# Side-chain swaps in a minibinder against SsrA-binding protein

Target, SsrA-binding protein from Hydrogenovibrio crunogenus: MAKKKKQNNPNSIAQNKKARFDYFIEETFEAGLALEGWEVKSLRQGKVQINESYILLKNNEAWLFGALITPLITASTHSNHDPLRLRKLLMHRREIDRLMGLVDQKGFTVVPLGLHWSKGKVKISIGLAKGKKLHDKRATQKERDWNRDKQRIMKYHA

Starting minibinder, 63 residues: SEKELKRFVRTFLKKLRSALKAEVKKIEFEPGKFIVEMETKEGKEKVTAKYERDEILFLKIDQ

Here is the predicted structure of the unmutated complex.
Amino acid sequence: MAKKKKQNNPNSIAQNKKARFDYFIEETFEAGLALEGWEVKSLRQGKVQINESYILLKNNEAWLFGALITPLITASTHSNHDPLRLRKLLMHRREIDRLMGLVDQKGFTVVPLGLHWSKGKVKISIGLAKGKKLHDKRATQKERDWNRDKQRIMKYHA
Amino acid sequence: SEKELKRFVRTFLKKLRSALKAEVKKIEFEPGKFIVEMETKEGKEKVTAKYERDEILFLKIDQ
Repeated sequence: MAKKKKQNNPNSIAQNKKARFDYFIEETFEAGLALEGWEVKSLRQGKVQINESYILLKNNEAWLFGALITPLITASTHSNHDPLRLRKLLMHRREIDRLMGLVDQKGFTVVPLGLHWSKGKVKISIGLAKGKKLHDKRATQKERDWNRDKQRIMKYHA
Repeated sequence: SEKELKRFVRTFLKKLRSALKAEVKKIEFEPGKFIVEMETKEGKEKVTAKYERDEILFLKIDQ
């Protein structure tokens, strides 16, 4: 079955294009997401931003952290509509174990790549990724700037 | 770039507080990472964030 590899299809919900430019993607995984009804409705309207989201490893599980799903104005008032709540990835334990092992090794991270519909369900694409080879040769300068900014942040938050 | 780093950290902390329903108690900075100590209903949790070029490369939560 030959697929055209065009990603401009009606099943796409959101794409994290910045991640694909910033990283070499070694492998992709597809997972479900544990979503609430209001979130599904919002996704049908494209009310989501994933470009500042992360995959968080907690308690041997994987979570989508920092994805903004904005409630529709018609969303029910009976529940807490936290736009930034953690959303659990629904994936096989073998895959989670493999990701955790690879992330513990030097040089790998896991990044959200996109959201899409599959058979009426929302799926997330995630990438096992390495930073581009041009390593930041300004790491020493970044350390100096970071130390300076650390002082300001610490003062802000006692 | 100073301004960008400051906004990045502040924005990240805001997201973290909301997601974990927690208060930030302490932030420790090291080259290439920072550790946020948080207090939740279940006790203290530490969030380790490794970053490069104002992007988070790795997030882990320990208690």

The site on the target combined aromatic and aliphatic strand residues (Y23, Y54, L56, L57, F65) with neighbouring loops (E52, D82, L84, F108, K133, L134) and helical positions (D22, V103, W146, I153, M154). The structures and outcomes described here were all computed, and none was measured. Each step applied swaps to the template, meaning the best design so far. Swaps always refer to binder residues.

## Step 1: E52F and F58V

E52F in the third strand was paired with F58V in a loop. The starting design had no reliable placement on the target, so neither old residue had assignable contacts. Predicted binding was essentially unchanged, and the swaps were dropped. The variant could not be placed either.

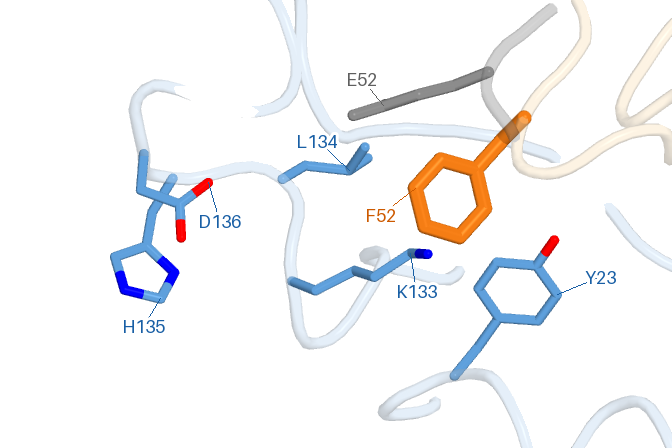
E52F is shown near target Y23, K133 and L134, with the old side chain gray, the new one orange and target residues blue. Dashes in these pictures mark polar contacts in a single prediction; only those that persist from model to model count as bonds in the text.

## Step 2: F12D and E30G

F12D put an acid in the first helix, and E30G removed a side chain from the first strand, both at positions without known partners. The pair underperformed in silico and was discarded. No dependable pose emerged to explain this, although aspartate tends to destabilize helices and glycine tends to loosen strands.

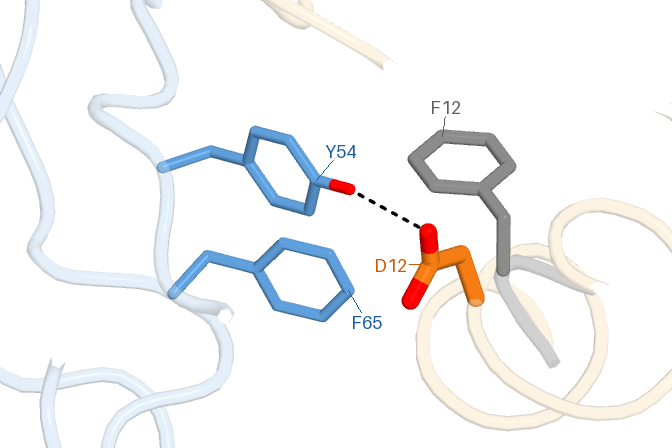
F12D is shown with target Y54 and F65.

## Step 3: L5Y and S18K

L5Y and S18K enlarged two helix residues whose contacts were undefined. By the model, the variant was about as likely to bind as the template, which stayed in place. The added ring and positive charge left the binding geometry unresolved.

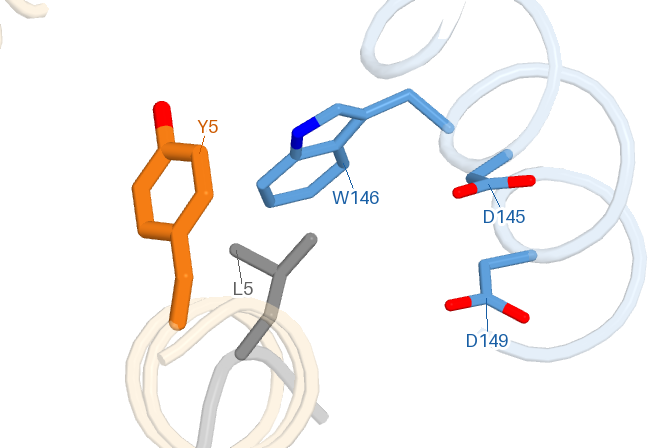
L5Y appears beside target D145, W146 and D149.

## Step 4: S18K and P31K

S18K returned alongside P31K, which replaced a loop proline. Neither old residue had an established partner. The swaps were predicted to be tolerated, without benefit, and were not kept. The binder still lacked a settled position.

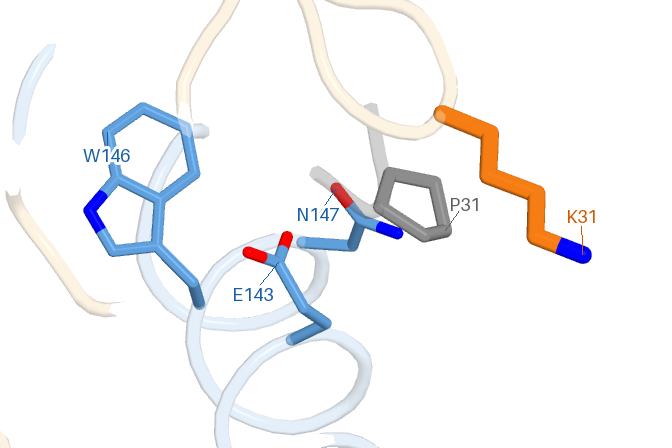
P31K is drawn with target E143, W146 and N147.

## Step 5: K6E

K6E reversed the charge of a helix residue with no defined contacts. The modelled interaction stayed about the same, and the starting design remained the template. This reversal alone did not produce a credible pose.

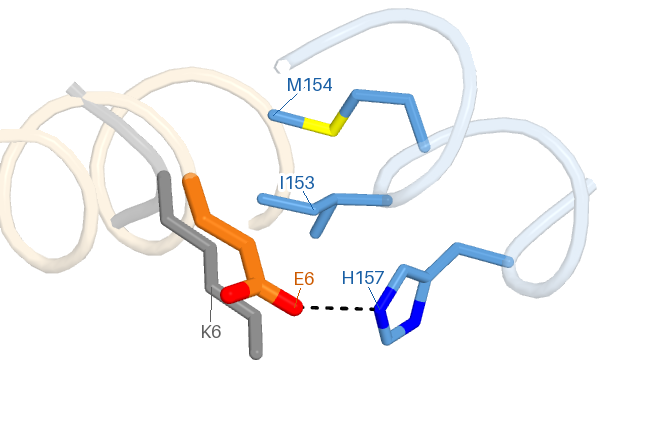
K6E is shown near target I153, M154 and H157.

## Step 6: K50R and E55L

K50R in the third strand came with E55L in the fourth, again at positions without assignable contacts. The pair was predicted to boost binding and was carried forward.

The binder now had a defined pose, with L55 resting against target D22 and Y23, while R50 made no lasting contact. Leucine plausibly suited this spot because it could cover the tyrosine ring without bringing a negative charge next to the aspartate. Neither swap was tested alone, however.

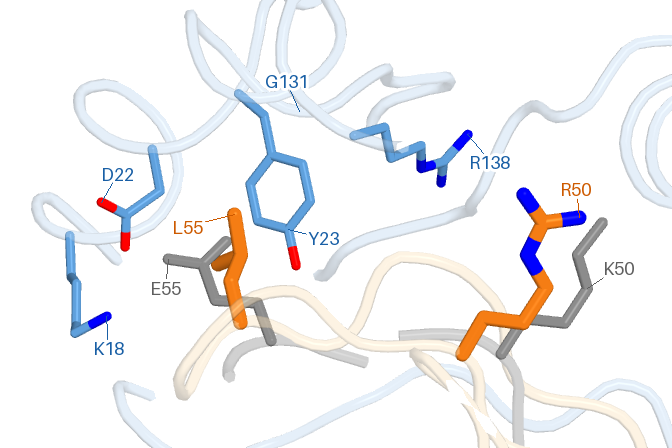
E55L and K50R are shown with target K18, D22, Y23, G131 and R138.

## Step 7: E28R and E52L

E28R and E52L replaced two strand glutamates. Binder E28 had no regular partner, whereas binder E52 lay against target L134. The variant was far less likely to bind, by the model, and was rejected. Its placement became uncertain, leaving no new contacts to interpret. The shift toward positive charge may have suited this lysine-rich target poorly.

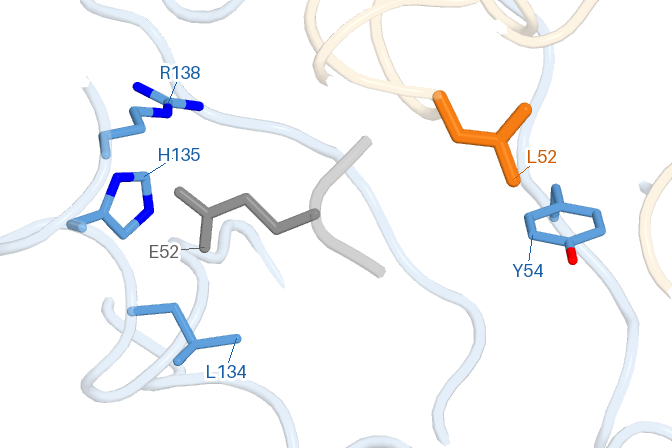
E52L is overlaid on the template's pose, near target Y54, L134, H135 and R138.

## Step 8: K6E and F58Q

K6E was combined with F58Q. Binder K6 had leaned on target R152, with a backbone hydrogen bond to target Y156, and F58 had contacted target V103. The modelled interaction got stronger, and both swaps entered the template.

E6 formed a salt bridge with target R152, and Q58 hydrogen-bonded to the backbone of target V103. Binder A19 and L20 also settled against target L86. Either the complementary charge or the new amide could have helped. K6E had made no difference in step 5, but that design had no defined interface.

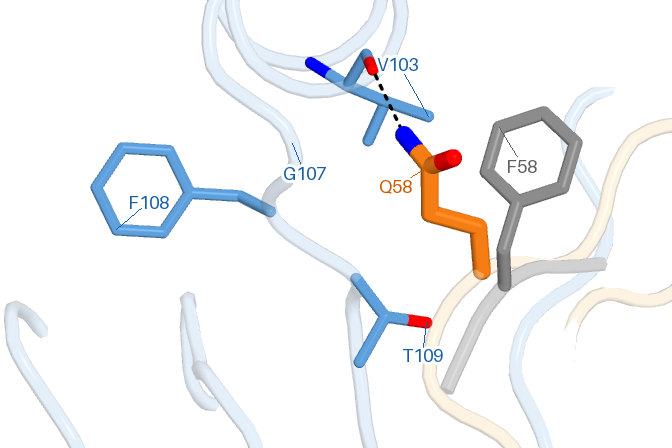
F58Q is drawn among target V103, G107, F108 and T109.

## Step 9: I35T

I35T put a smaller, more polar residue in the second strand, where isoleucine had no persistent target contact. The variant outperformed the template in silico and replaced it.

T35 also stayed clear of the target, but binder V24 gained contact with target H157, and binder E52 with target K133. The effect was presumably indirect, since contacts at the swapped position did not explain it.

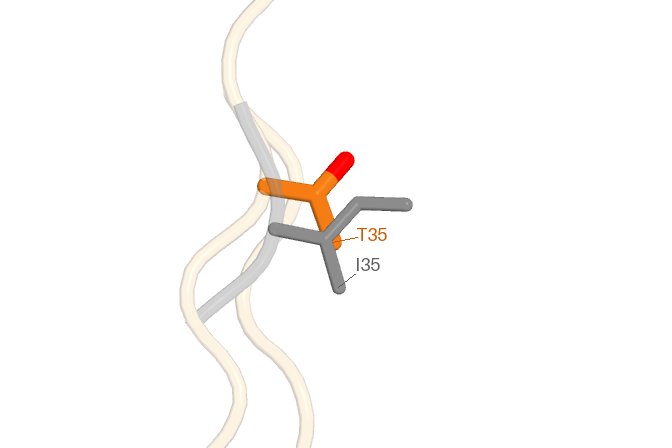
I35T is shown with no target residue near enough to draw.

## Step 10: K14R and Q58N

K14R altered a helix residue with no steady partner, and Q58N shortened the amide that bonded to the backbone of target V103. Together they were predicted to be advantageous, and both were retained.

N58 hydrogen-bonded to the backbone at target V103 and F108, while R14 only grazed target L84. Binder R10 and V24 lost their contacts with target Y156 and H157, and the salt bridge from binder K60 to target D104 disappeared. The shorter amide may have fitted the target backbone well enough to offset these losses, though its contribution was not isolated.

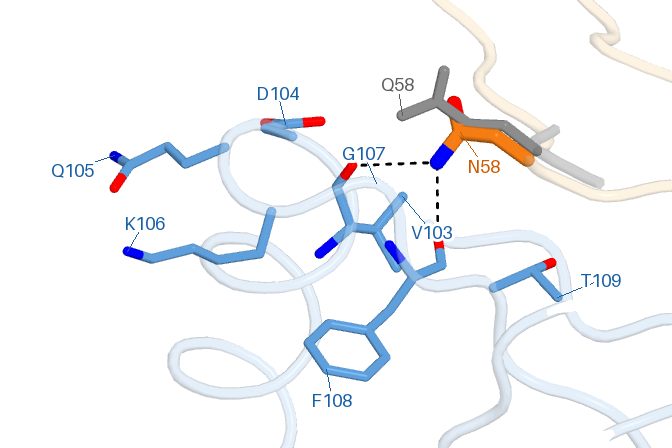
Q58N is shown beside the target stretch from V103 to T109.

## Step 11: F29R and E52P

F29R replaced a first-strand ring lying against target K150 and M154, and E52P replaced a glutamate close to the like-charged target D136. The pair was predicted to diminish binding sharply and was set aside.

No trustworthy pose remained. Arginine would have brought positive charge toward target K150, and proline could have disrupted hydrogen bonding in the binder's sheet. Either might have outweighed any relief of repulsion.

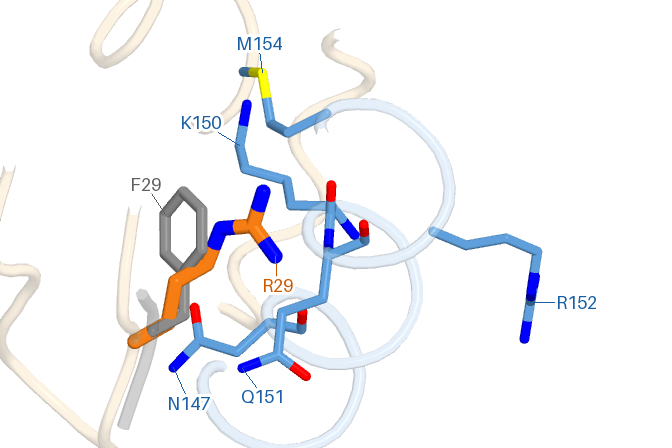
F29R is superimposed on the template's pose, near target N147, K150 and M154.

## Step 12: F8L and L59P

F8L changed a helix residue that only brushed target Y54, and L59P changed a loop residue packed against target Y54 and L56. By the model, this variant was more likely to bind, and it became the template.

P59 kept that packing and added a backbone-to-backbone hydrogen bond with target L57. Target E52 now met binder L8 and formed a salt bridge with binder R7, although the like-charged binder E4 also drew near. Binder L57 reached target Y23. Salt bridges from binder E42 and E45 to target K58, and from binder D54 to target K18, were lost. Proline may have held the loop in a shape suited to backbone pairing, while the smaller leucine may have let the helix settle.

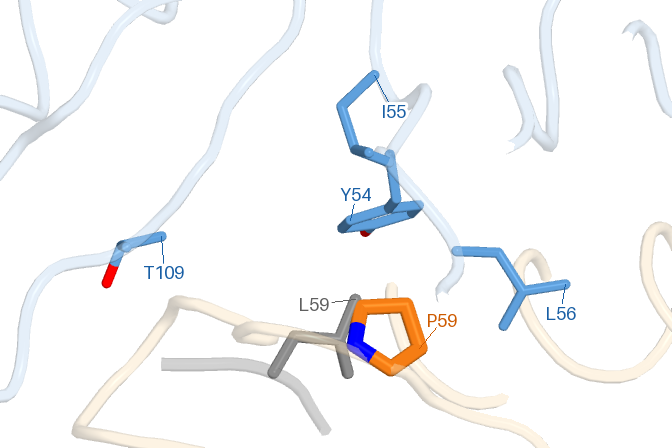
L59P is drawn with target Y54, I55, L56 and T109.

## Step 13: Y51G and N58Y

Y51G removed a third-strand ring that skimmed target W146 and N147. N58Y replaced the asparagine that nestled against target V103 and T109 and now bonded to the backbone of target F108 and V110. The modelled interaction got much weaker, so the template was unchanged.

Y58 lay against target Y23 and T109 and bonded to the backbone of target G131 instead, while G51 had only marginal contacts. Binder L55 lost target D22 and Y23, despite some gains elsewhere. The bulky ring probably could not fit where asparagine had, and glycine may also have loosened the sheet.

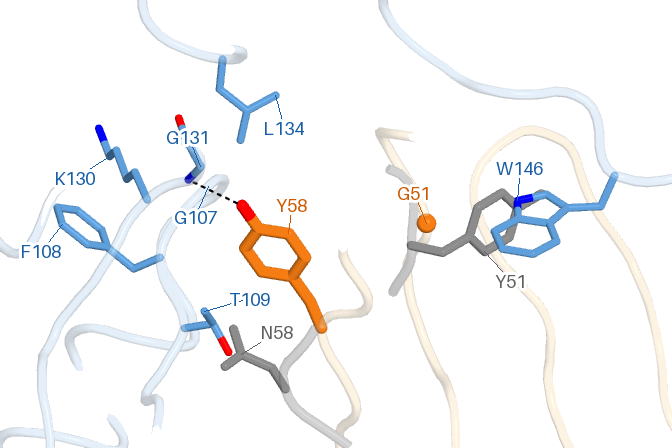
N58Y and Y51G appear with target F108, T109, G131, L134 and W146.

## Step 14: R7Q and L57A

R7Q neutralized the helix arginine paired with target E52, and L57A trimmed a fourth-strand leucine touching target Y23 and T109. The swaps were predicted to be tolerated, with no clear gain, and were not adopted.

Q7 had no stable partner, A57 scarcely reached target T109, and binder L55 and N58 lost some packing. In possible compensation, binder E42 regained its salt bridge to target K58, and binder E4 was no longer close to target E52.

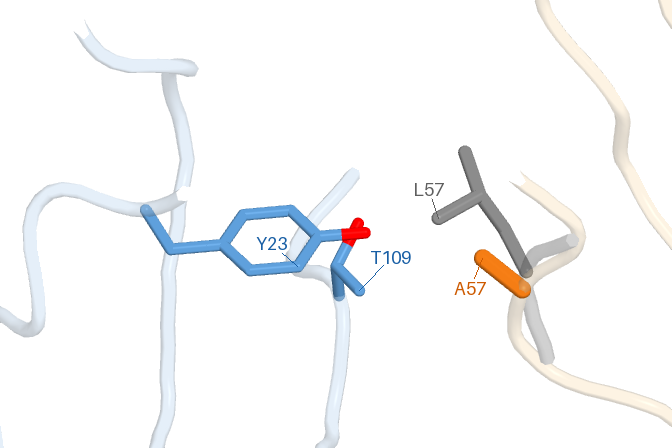
L57A is shown with target Y23 and T109.

## Step 15: E6L and E45I

E6L and E45I exchanged acids for hydrophobic residues. In the template, E6 rested on target I153, and E45, in the third strand, lightly touched target K58. The variant underperformed badly in silico and was dropped.

The binder adopted a different pose, with L6 against target F65, R85 and L86 and I45 lacking a consistent partner. The new leucine may have favored a competing hydrophobic patch, or the lost charges may have helped orient the binder.

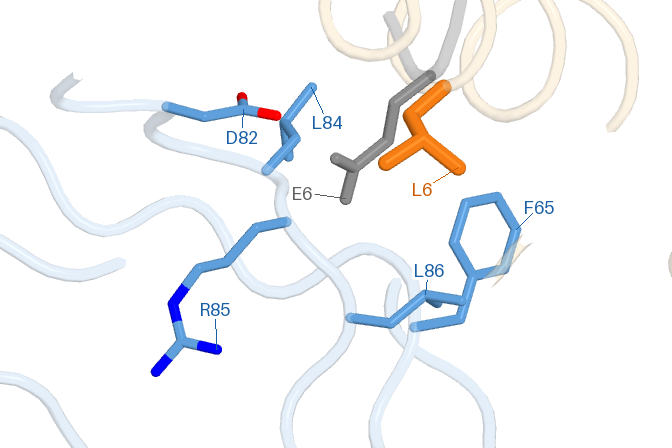
E6L is shown near target F65, R85 and L86, with the old binder laid onto the new pose.

## Step 16: V9I and E52L

V9I enlarged a helix residue with no sustained target contact, and E52L replaced a glutamate at the edge of target L134. The pair was predicted to be severely damaging and was not kept.

The binder could no longer be placed reliably, which those sparse contacts did not explain. As in steps 7 and 11, binder E52 had been removed, suggesting that it mattered to this pose, although another swap accompanied it each time.

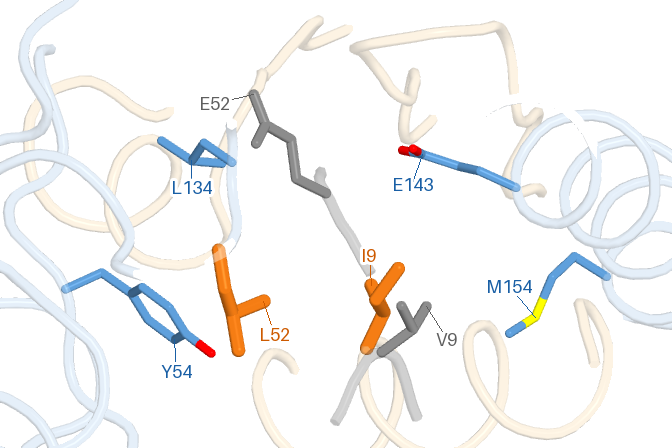
E52L and V9I are overlaid on the template's pose, with target Y54, L134, E143 and M154.

## Step 17: E2V and P59M

E2V changed a helix residue in faint contact with target K142 and W146. P59M replaced the proline that sat on target Y54 and L56 and paired with the backbone of target L57. The swaps were predicted to diminish binding greatly, and the template stood.

V2 touched target D149. M59 kept target Y54 but lost target L56 and the backbone bond, and binder L8 and F12 parted from target E52 and Y54, respectively. New salt bridges elsewhere did not compensate. A more flexible loop was a plausible cause, though E2V could have contributed.

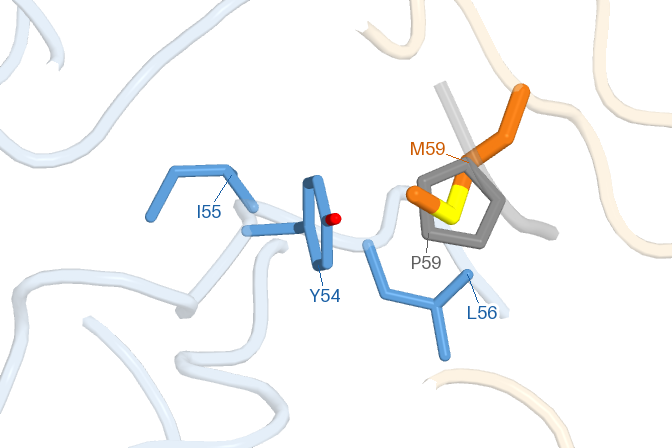
P59M is drawn beside target Y54, I55 and L56.

## Step 18: L5A and R10G

L5A and R10G shrank two helix residues. L5 had leaned on target W146, while R10 had no steady partner. The variant performed on a par with the template in silico and was not carried forward.

A5 still reached target W146, and G10 just grazed target H157. Binder L13 and V24 gained contacts with target I153 and A158, respectively. Neither long side chain appeared essential.

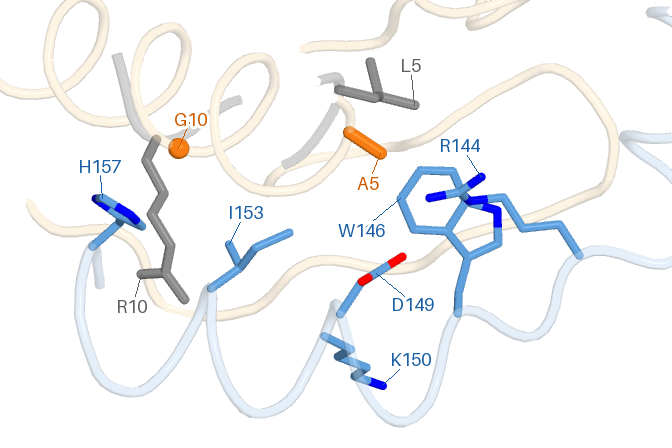
L5A and R10G are shown with target W146, D149, I153 and H157.

## Step 19: R7Q and L8F

R7Q and L8F altered helix neighbours that both engaged target E52, through a salt bridge and packing, respectively. The modelled interaction became far weaker, and the swaps were discarded.

Neither new residue held a target contact, although binder E42 again paired with target K58. Because R7Q had been tolerated in step 14, the bulkier phenylalanine was the likelier cause, alone or together with the lost salt bridge.

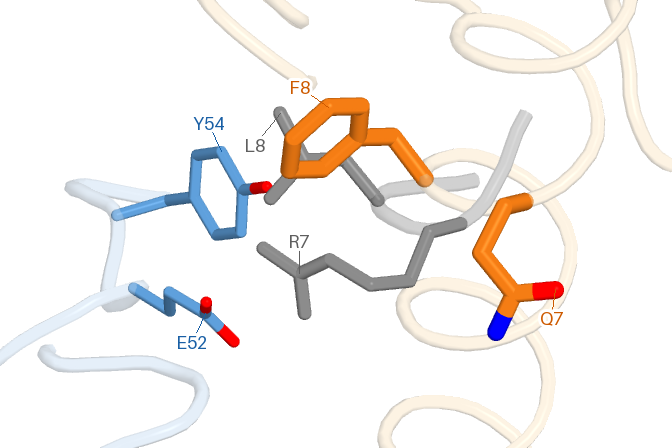
L8F and R7Q appear with target E52 and Y54.

## The final design

The best design overall came from step 12: SEKELERLVRTFLRKLRSALKAEVKKIEFEPGKFTVEMETKEGKEKVTARYERDLILNPKIDQ

It carried K6E, F8L, K14R, I35T, K50R, E55L, F58N and L59P. It far outperformed the starting design in silico, and its interface was predicted with confidence.

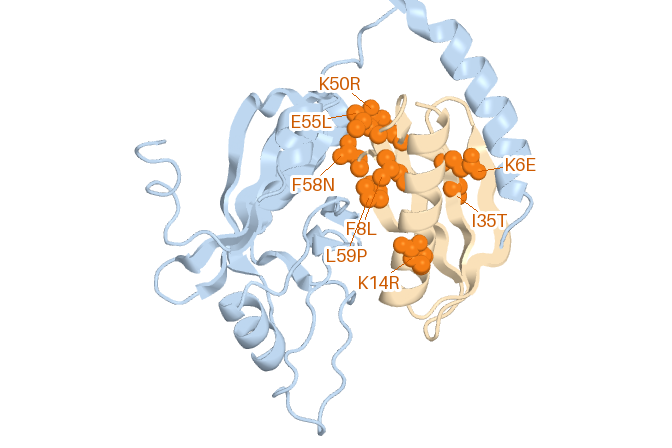
The whole final complex is shown with the target pale blue, the binder pale orange and side chains that differ from the start as orange spheres.

## What this target wants from a binder

The predictions favored a mostly hydrophobic segment at binder positions 55 to 61 that also engaged the target backbone. Leucine at 55 covered target D22 and Y23, and isoleucine at 56 met target Y54. A short amide at 58 bonded to the backbone of target F108 and V110. Proline at 59 and isoleucine at 61 packed against target L56 and paired with the backbone of target L57.

On the helix, the favored design had leucine rather than phenylalanine at 8, beside target E52, and glutamate at 6. Nonpolar F12, L16 and A19 gathered around target F65, with K15 bonding to nearby target backbone. Beyond the helix, binder K21 paired with target D82, and the ring of binder F29 lay against target K150 and M154. These supporting contacts were not tested individually. Smaller side chains were tolerated at binder positions 5, 10 and 57.

The predictions argued against a bulky ring at 58, replacing the proline at 59, a positive charge at 29, and stripping glutamates from the binder, particularly E52, once a pose had formed. Each of these warnings came from paired swaps, so the blame on any single residue remained an inference.